Scientist: What surface does this antibody Fv cover on its target, holo-[acyl-carrier-protein] synthase from Enterobacterales?

The target is: MKIIGIGIDIIEVSRIKKIIMRFGERFAYKILTKYELNIYKKNNNKAKILAKYFTVKEAASKALGTGFTNGIFFNQIELSHYVTGQPKIKFYKKTLNFLKNIVFKYKVHVSLSDEKKYTCAIVIIETYKI

The starting design is: VH: QVQLQESGPGLVKPSETLSLTCTVSGFSVSSYDLHWVRQAPGKGLEWLGVIQPKGKTNYNTPFTSRLTISVDTSKNQFSLKLSSVTAADTAVYYCAREDDFYLDHWGQGTLVTVSS VL: EIVLTQSPDFQSVTPKEKVTITCRASQSVYSFLHWYQQKPDQSPKLLIKHASQSVSGIPSRFSGSGSGTDFTLTINSLEAEDAATYYCQQGFSESLTFGQGTKLEIK

Predicted complex (target, then binder):
Amino acid sequence: MKIIGIGIDIIEVSRIKKIIMRFGERFAYKILTKYELNIYKKNNNKAKILAKYFTVKEAASKALGTGFTNGIFFNQIELSHYVTGQPKIKFYKKTLNFLKNIVFKYKVHVSLSDEKKYTCAIVIIETYKI
Amino acid sequence: QVQLQESGPGLVKPSETLSLTCTVSGFSVSSYDLHWVRQAPGKGLEWLGVIQPKGKTNYNTPFTSRLTISVDTSKNQFSLKLSSVTAADTAVYYCAREDDFYLDHWGQGTLVTVSS
Amino acid sequence: EIVLTQSPDFQSVTPKEKVTITCRASQSVYSFLHWYQQKPDQSPKLLIKHASQSVSGIPSRFSGSGSGTDFTLTINSLEAEDAATYYCQQGFSESLTFGQGTKLEIK
Repeated sequence: MKIIGIGIDIIEVSRIKKIIMRFGERFAYKILTKYELNIYKKNNNKAKILAKYFTVKEAASKALGTGFTNGIFFNQIELSHYVTGQPKIKFYKKTLNFLKNIVFKYKVHVSLSDEKKYTCAIVIIETYKI
Repeated sequence: QVQLQESGPGLVKPSETLSLTCTVSGFSVSSYDLHWVRQAPGKGLEWLGVIQPKGKTNYNTPFTSRLTISVDTSKNQFSLKLSSVTAADTAVYYCAREDDFYLDHWGQGTLVTVSS
Repeated sequence: EIVLTQSPDFQSVTPKEKVTITCRASQSVYSFLHWYQQKPDQSPKLLIKHASQSVSGIPSRFSGSGSGTDFTLTINSLEAEDAATYYCQQGFSESLTFGQGTKLEIK
């Protein structure tokens, strides 16, 4: 078992609030998957939920070692939860293809923490064997 | 096919109102965020403000008291009014369309000179 | 307000050489940093979007890199037609801001 990468990100929720004020839902529509967008639309605290999604996707891109390059983008990285409430990440499209070109089997770990002003996330990607 | 074109007076007297219109083709003014950007002679680009499809505006802080951006969907145009102009407002004025948080198409620009 | 500081302000460059222009943001703009080229007496033209994504119709010698606060525009093998002023622009705030510009001249 080998760690491919680790990514961490933190953002001020107020910065996301300003983005929502400027762009309305267009920003969320651009960076969220359809699954995440449905949850976002139902959430009363738009800035906080969007900040959580954004920081997870940023942390994941850092763990991949790419950032958002070569056609990799936010809406290709999805945060969801197991029935137990544990967070999990799924990759799609060019992001999924990139990862599959590097490793055959992989596992993604994600943890989030937040408080009033900030949201942060850590993502760890590991492989079993190449 | 996407085009933007600025029009308006090239000379405006100090203390008067600068008024410009941007006529667009190849898209609807009701479908994109639309911007005004200016450039004083020999200087860099200065963002003035934006109007969204539903008419919401956001102006660069120095201009909030003097700037009005509006849209006329029936003519497929949007406009700029800058009141109480001085020589410091002499610039080339550009209209531009926003897509995905960047300005993908720009007009040719029109020089407006503020002079007595 | 997010301030973008470009470096250098001016550079005189020999054709065929590699050119690097930097843009530093006062706060993280993540990947929401875009580059424009403005040739003399012309309007600006989009070169690179979202830090590093290519734009249709732009020569492949133009590339972008960076994330967060530090960004780079690279021109591999400069051509005479690349003499222009280059601007970075951020879109991760309630307002847009531009860098002060970098003027490239050909020796």

Colleague: It covers a mostly helical face, rich in basic and hydrophobic side chains, with a bit of strand and a loop alongside. All structures and binding outcomes here are computed predictions, not measurements. H: and L: mark the binder's heavy and light chains, target residues have no prefix, and numbering is sequential along each chain.

Scientist: With the starting design as the incumbent, does L:L96Q damage binding?

Colleague: It does; predicted binding suffers badly. L:L96, in CDR-L3, only grazes R22, and the glutamine variant has no reliable pose. So light a contact doesn't explain so large a loss.

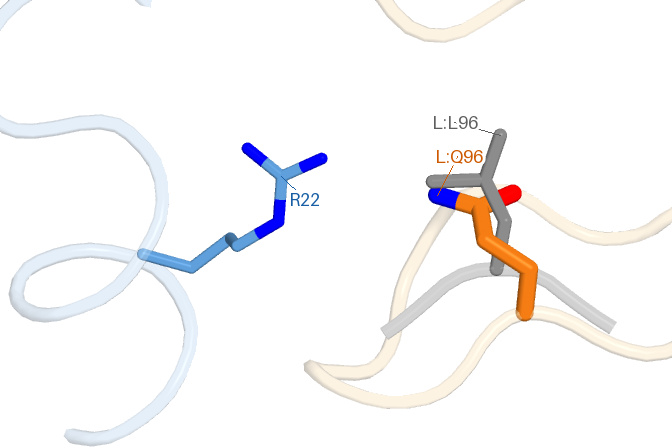
L:L96Q near R22, with the old side chain gray, the new one orange and the target blue. These views use one predicted model apiece and draw its polar contacts as dashes; the text counts only contacts that most of the models share.

Scientist: If the binder carried H:D100P + L:S31G + L:F92S, would binding get stronger?

Colleague: No, it is predicted to weaken sharply. In the incumbent, H:D100 of CDR-H3 forms a salt bridge with K30, L:S31 of CDR-L1 brushes F68 and F74, and L:F92 of CDR-L3 rests against I11, R15, I19, F27 and F54. Losing the charge and the ring could both hurt, but the pose is uncertain and no mutation can be singled out.

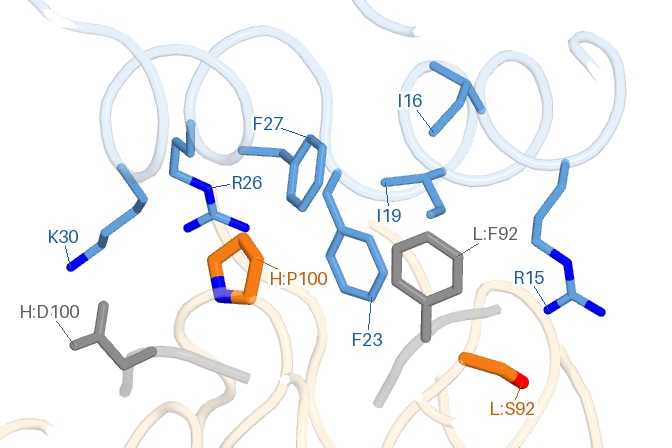
L:F92S and H:D100P with R15, I19, F27 and K30.

Scientist: Would L:Y30M be considered an affinity-maturing change?

Colleague: No, it greatly erodes predicted affinity. L:Y30, in CDR-L1, hydrogen-bonds to the I10 backbone and lies against I11, F54 and E58. Methionine has no hydroxyl to offer, which may matter, though its own placement is unresolved.

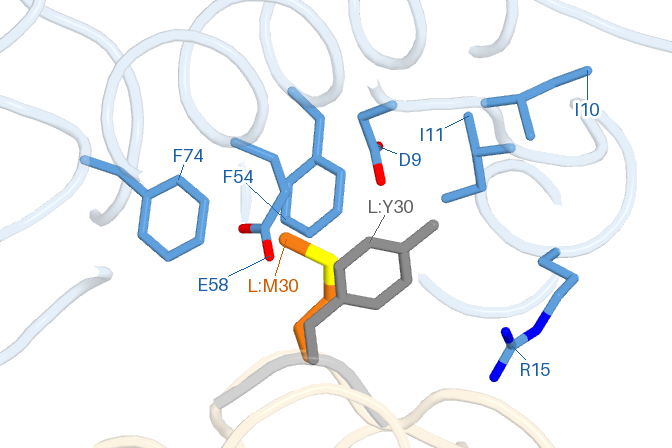
L:Y30M laid onto the incumbent's pose, near I10, I11, F54 and E58.

Scientist: Assess whether H:V50K damages binding.

Colleague: It does; modelled binding suffers severely. H:V50, in CDR-H2, sits against R22. No dependable pose emerges with lysine, but a longer, positive side chain would plausibly crowd and repel that arginine.

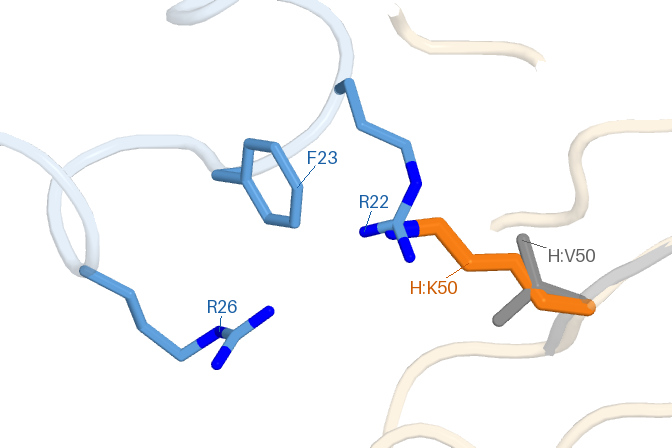
H:V50K overlaid on the incumbent's pose, with R22, F23 and R26.

Scientist: Would the binder hold more tightly with L:S93M?

Colleague: No, its predicted hold weakens. L:S93, in CDR-L3, makes glancing contact with I19, R22 and F23. Methionine may be too bulky there, but its pose is too uncertain to tell.

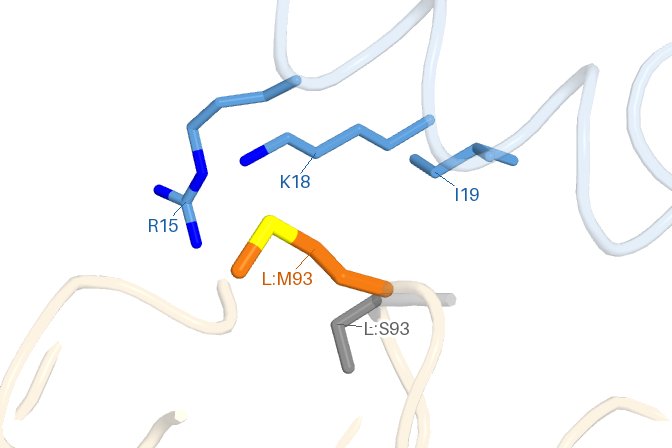
L:S93M beside R15, K18 and I19.

Scientist: Does H:D33T + L:Y30N + L:S52N mature affinity?

Colleague: No, computed affinity falls steeply. H:D33, in CDR-H1, forms salt bridges with R22 and R26, which neutral threonine cannot replace. The variant also gives up the L:Y30 ring and alters L:S52 of CDR-L2, which skims F68 and T69. It has no trustworthy pose, and the blame can't be divided.

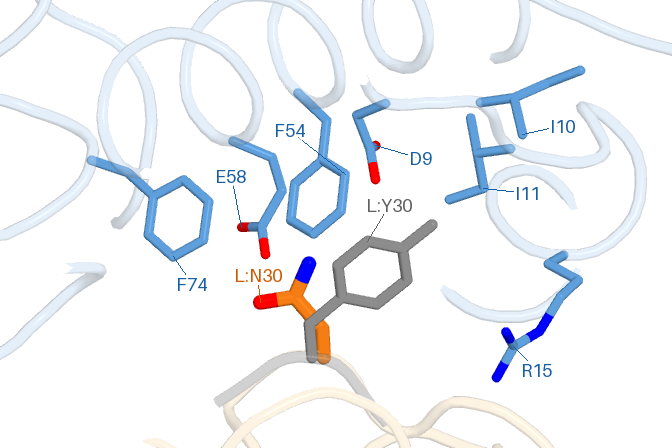
L:Y30N laid onto the incumbent's pose, near I10, I11, F54 and E58.

Scientist: Is H:K56V harmful to binding?

Colleague: It is; predicted binding suffers heavily. H:K56, in CDR-H2, hydrogen-bonds to the M21 backbone. Valine's short, nonpolar side chain can't do that, a possible cause of the loss, although the variant can't be placed reliably.

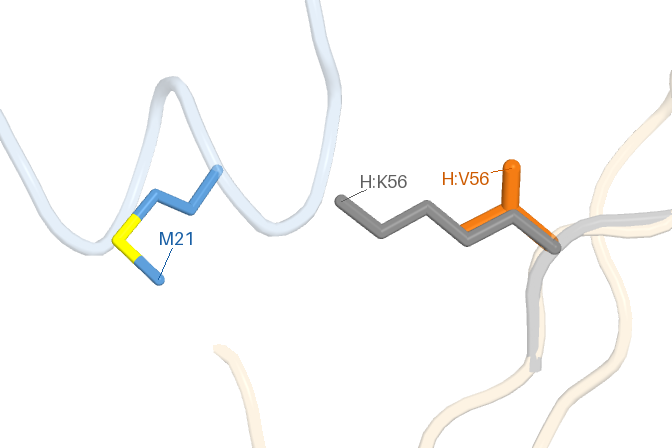
H:K56V overlaid on the incumbent's pose, beside M21.

Scientist: If the binder carried H:E98K, would binding strengthen?

Colleague: No, it is expected to weaken greatly. H:E98, in CDR-H3, makes a salt bridge with R22. The new pose is unsettled, but reversing the charge probably turns attraction into repulsion.

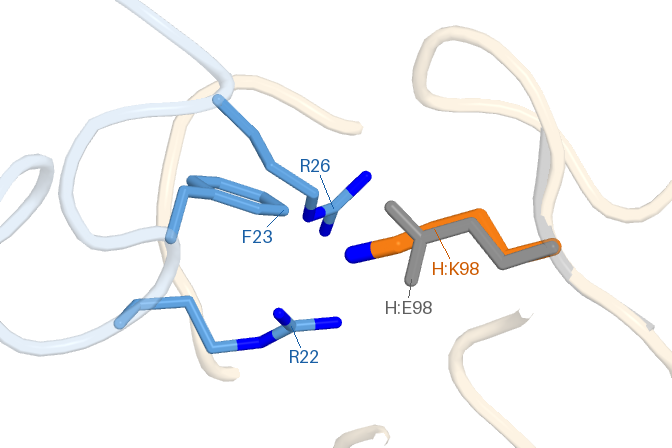
H:E98K laid onto the incumbent's pose, with R22, F23 and R26.

Scientist: Would H:Q52T count as affinity-maturing?

Colleague: No, it erodes predicted affinity. H:Q52, in CDR-H2, hydrogen-bonds to the R22 backbone. Threonine is polar too but may lack the reach; there is no firm pose to check that against.

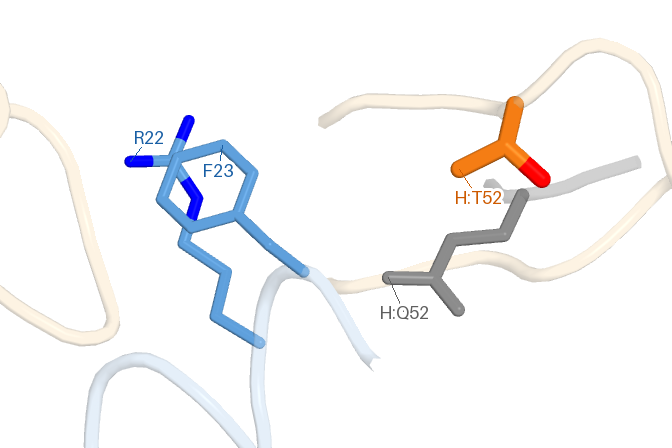
H:Q52T next to R22 and F23.

Scientist: Does H:F101Y damage binding?

Colleague: It does; computed binding drops a long way. H:F101, in CDR-H3, nestles against F23, F27 and K30. An added hydroxyl may be hard to bury in that largely greasy spot, though the variant's geometry is uncertain. The starting design is still the incumbent.

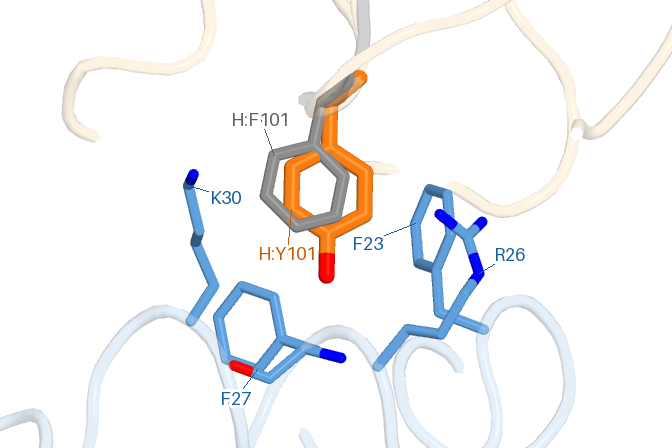
H:F101Y overlaid on the incumbent's pose, among F23, R26, F27 and K30.

Scientist: With L:G91S, would binding get stronger?

Colleague: Yes, it is predicted to get much stronger, and this becomes the incumbent. The CDR-L3 serine only brushes I19 and F23, as glycine does, but L:Y30 now meets D9 and hydrogen-bonds to it. Serine is less flexible than glycine, so it may help indirectly by steadying the light-chain loops.

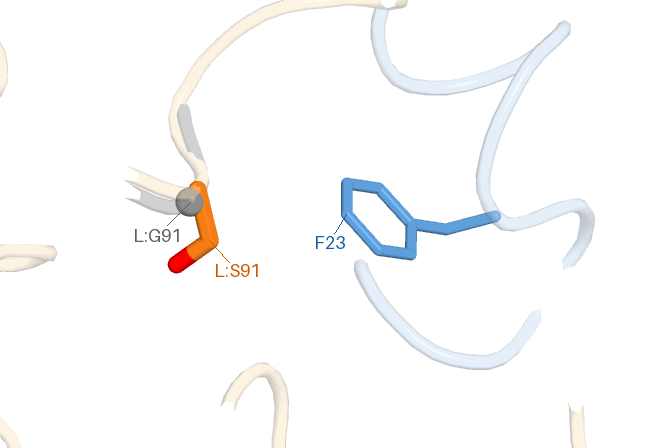
L:G91S beside F23.

Scientist: On that incumbent, would L:S91L mature affinity?

Colleague: No, predicted affinity erodes sharply. Leucine does press against F23, but H:F101 loses its contact with K30, and L:Y30 its hydrogen bond to D9. The extra bulk seems to gain a local contact by displacing others, so serine stays.

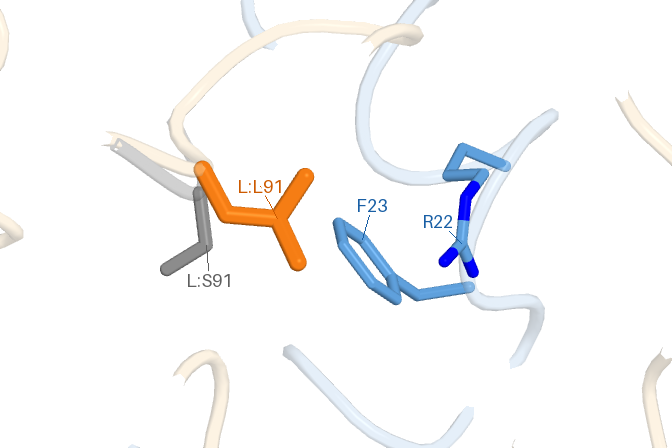
L:S91L with R22 and F23.

Scientist: Assess whether L:Y30N, as the only change to the incumbent, damages binding.

Colleague: It does; modelled binding suffers greatly. The tyrosine bonds to D9 and lies against D9, I11, F54 and E58. Asparagine's amide may have an unsuitable shape for the polar partners here, but without a credible pose that is conjecture.

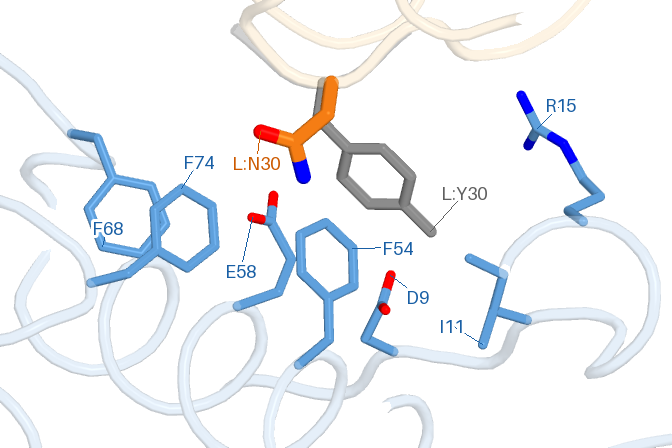
L:Y30N laid onto the incumbent's pose, near D9, I11, F54 and E58.

Scientist: Would L:S52W make binding stronger?

Colleague: No, predicted binding stays about the same, so it isn't kept. Where serine skims F68 and T69, tryptophan hydrogen-bonds to the F68 backbone and leans on T69 and G71. Elsewhere, L:H50 gains contact with K30, while L:Y30 stops resting against D9. The changes may offset one another: added contact needn't mean a better design.

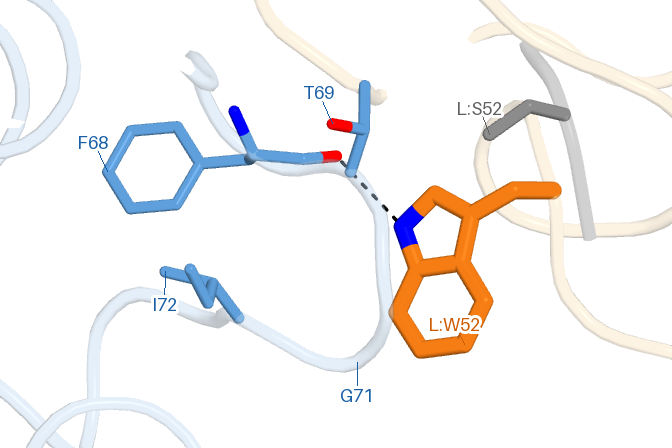
L:S52W alongside F68, T69, G71 and I72.

Scientist: Would L:Y30S be an affinity-maturing change?

Colleague: Yes, it matures predicted affinity and joins L:G91S in the incumbent. Serine gives up the contacts with D9 and I11, keeps F54 and hydrogen-bonds to E58. So the ring is dispensable in this background. Serine and tyrosine share a hydroxyl that methionine and asparagine lack, which may be what this position rewards.

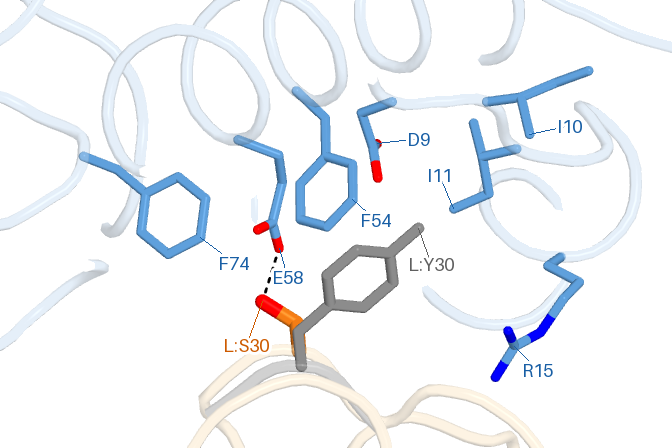
L:Y30S with D9, I11, F54 and E58.

Scientist: Does H:Q52L + H:K56G + L:S52T hurt binding?

Colleague: It does; predicted binding suffers badly, and the incumbent stands. H:L52 loses the hydrogen bond to the R22 backbone and merely grazes that residue. H:G56 loses the bond to M21 and has no lasting target contact. L:T52 skims F68 and T69, as serine does. The lost backbone bonds are the likeliest cause, in keeping with the earlier rounds at those positions.

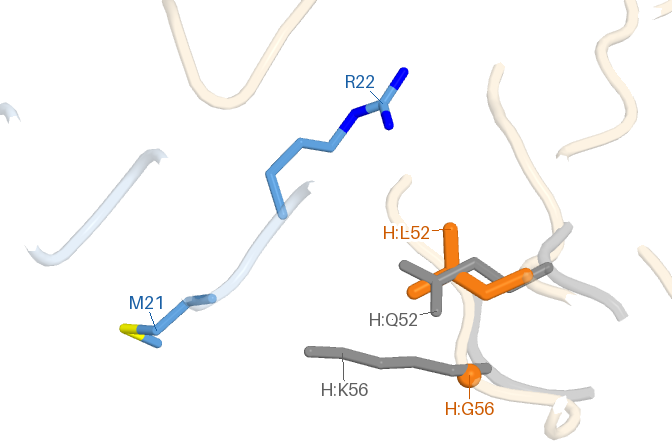
H:Q52L and H:K56G beside M21 and R22.

Scientist: If the binder carried H:S31G + H:N58F + L:S31T, would binding get stronger?

Colleague: Yes, it is predicted to strengthen, and all three are carried forward. In CDR-H2, H:F58 lies against R22, which asparagine hardly reaches; aromatic rings often pair well with arginine's flat, charged end. L:T31 settles against F68, replacing serine's faint contacts with F68, F73 and F74, perhaps through its extra methyl. Neither H:S31 nor H:G31, in CDR-H1, has a steady target contact. This round can't assign credit among them.

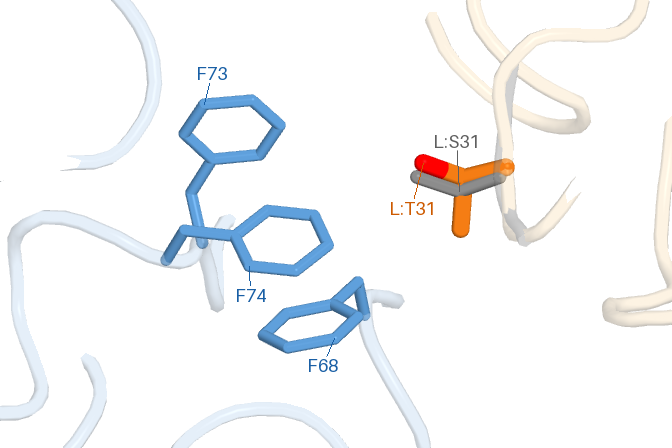
L:S31T near F68, F73 and F74.

Scientist: Which design ranks best overall?

Colleague: The one carrying H:S31G + H:N58F + L:Y30S + L:S31T + L:G91S. Its predicted binding is far better than the start's, and its interface is modelled with confidence.

Its sequence is: VH: QVQLQESGPGLVKPSETLSLTCTVSGFSVSGYDLHWVRQAPGKGLEWLGVIQPKGKTFYNTPFTSRLTISVDTSKNQFSLKLSSVTAADTAVYYCAREDDFYLDHWGQGTLVTVSS VL: EIVLTQSPDFQSVTPKEKVTITCRASQSVSTFLHWYQQKPDQSPKLLIKHASQSVSGIPSRFSGSGSGTDFTLTINSLEAEDAATYYCQQSFSESLTFGQGTKLEIK

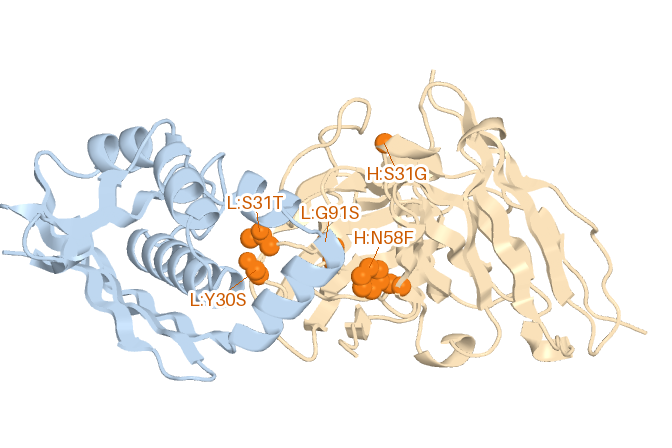
The whole final complex, with the target pale blue, the binder pale orange and side chains that differ from the start as orange spheres.

Scientist: So what does this target want from a binder?

Colleague: The predictions favor acids facing its basic residues: H:D33 and H:E98 for R22 and R26, and H:D100 for K30. Around R22, they favor nonpolar contact from H:V50 and H:F58, with H:Q52 reaching the backbone. Phenylalanines cover the hydrophobic patch, H:F101 at F23 and F27, and L:F92 at I11, I19, F27 and F54. Small hydroxyl-bearing side chains do well at L:S30, facing E58, and at L:S91. L:T31 fits against F68, though like H:F58 it is supported only as part of a group.

They disfavor lysine in place of H:V50 or H:E98, a hydroxyl on H:F101, glutamine for L:L96, methionine or asparagine where L:S30 sits, and bulky replacements for L:S91 or L:S93. They also favor keeping H:Q52 and H:K56 long and polar, although the H:K56 bond to M21 isn't among the final design's main contacts.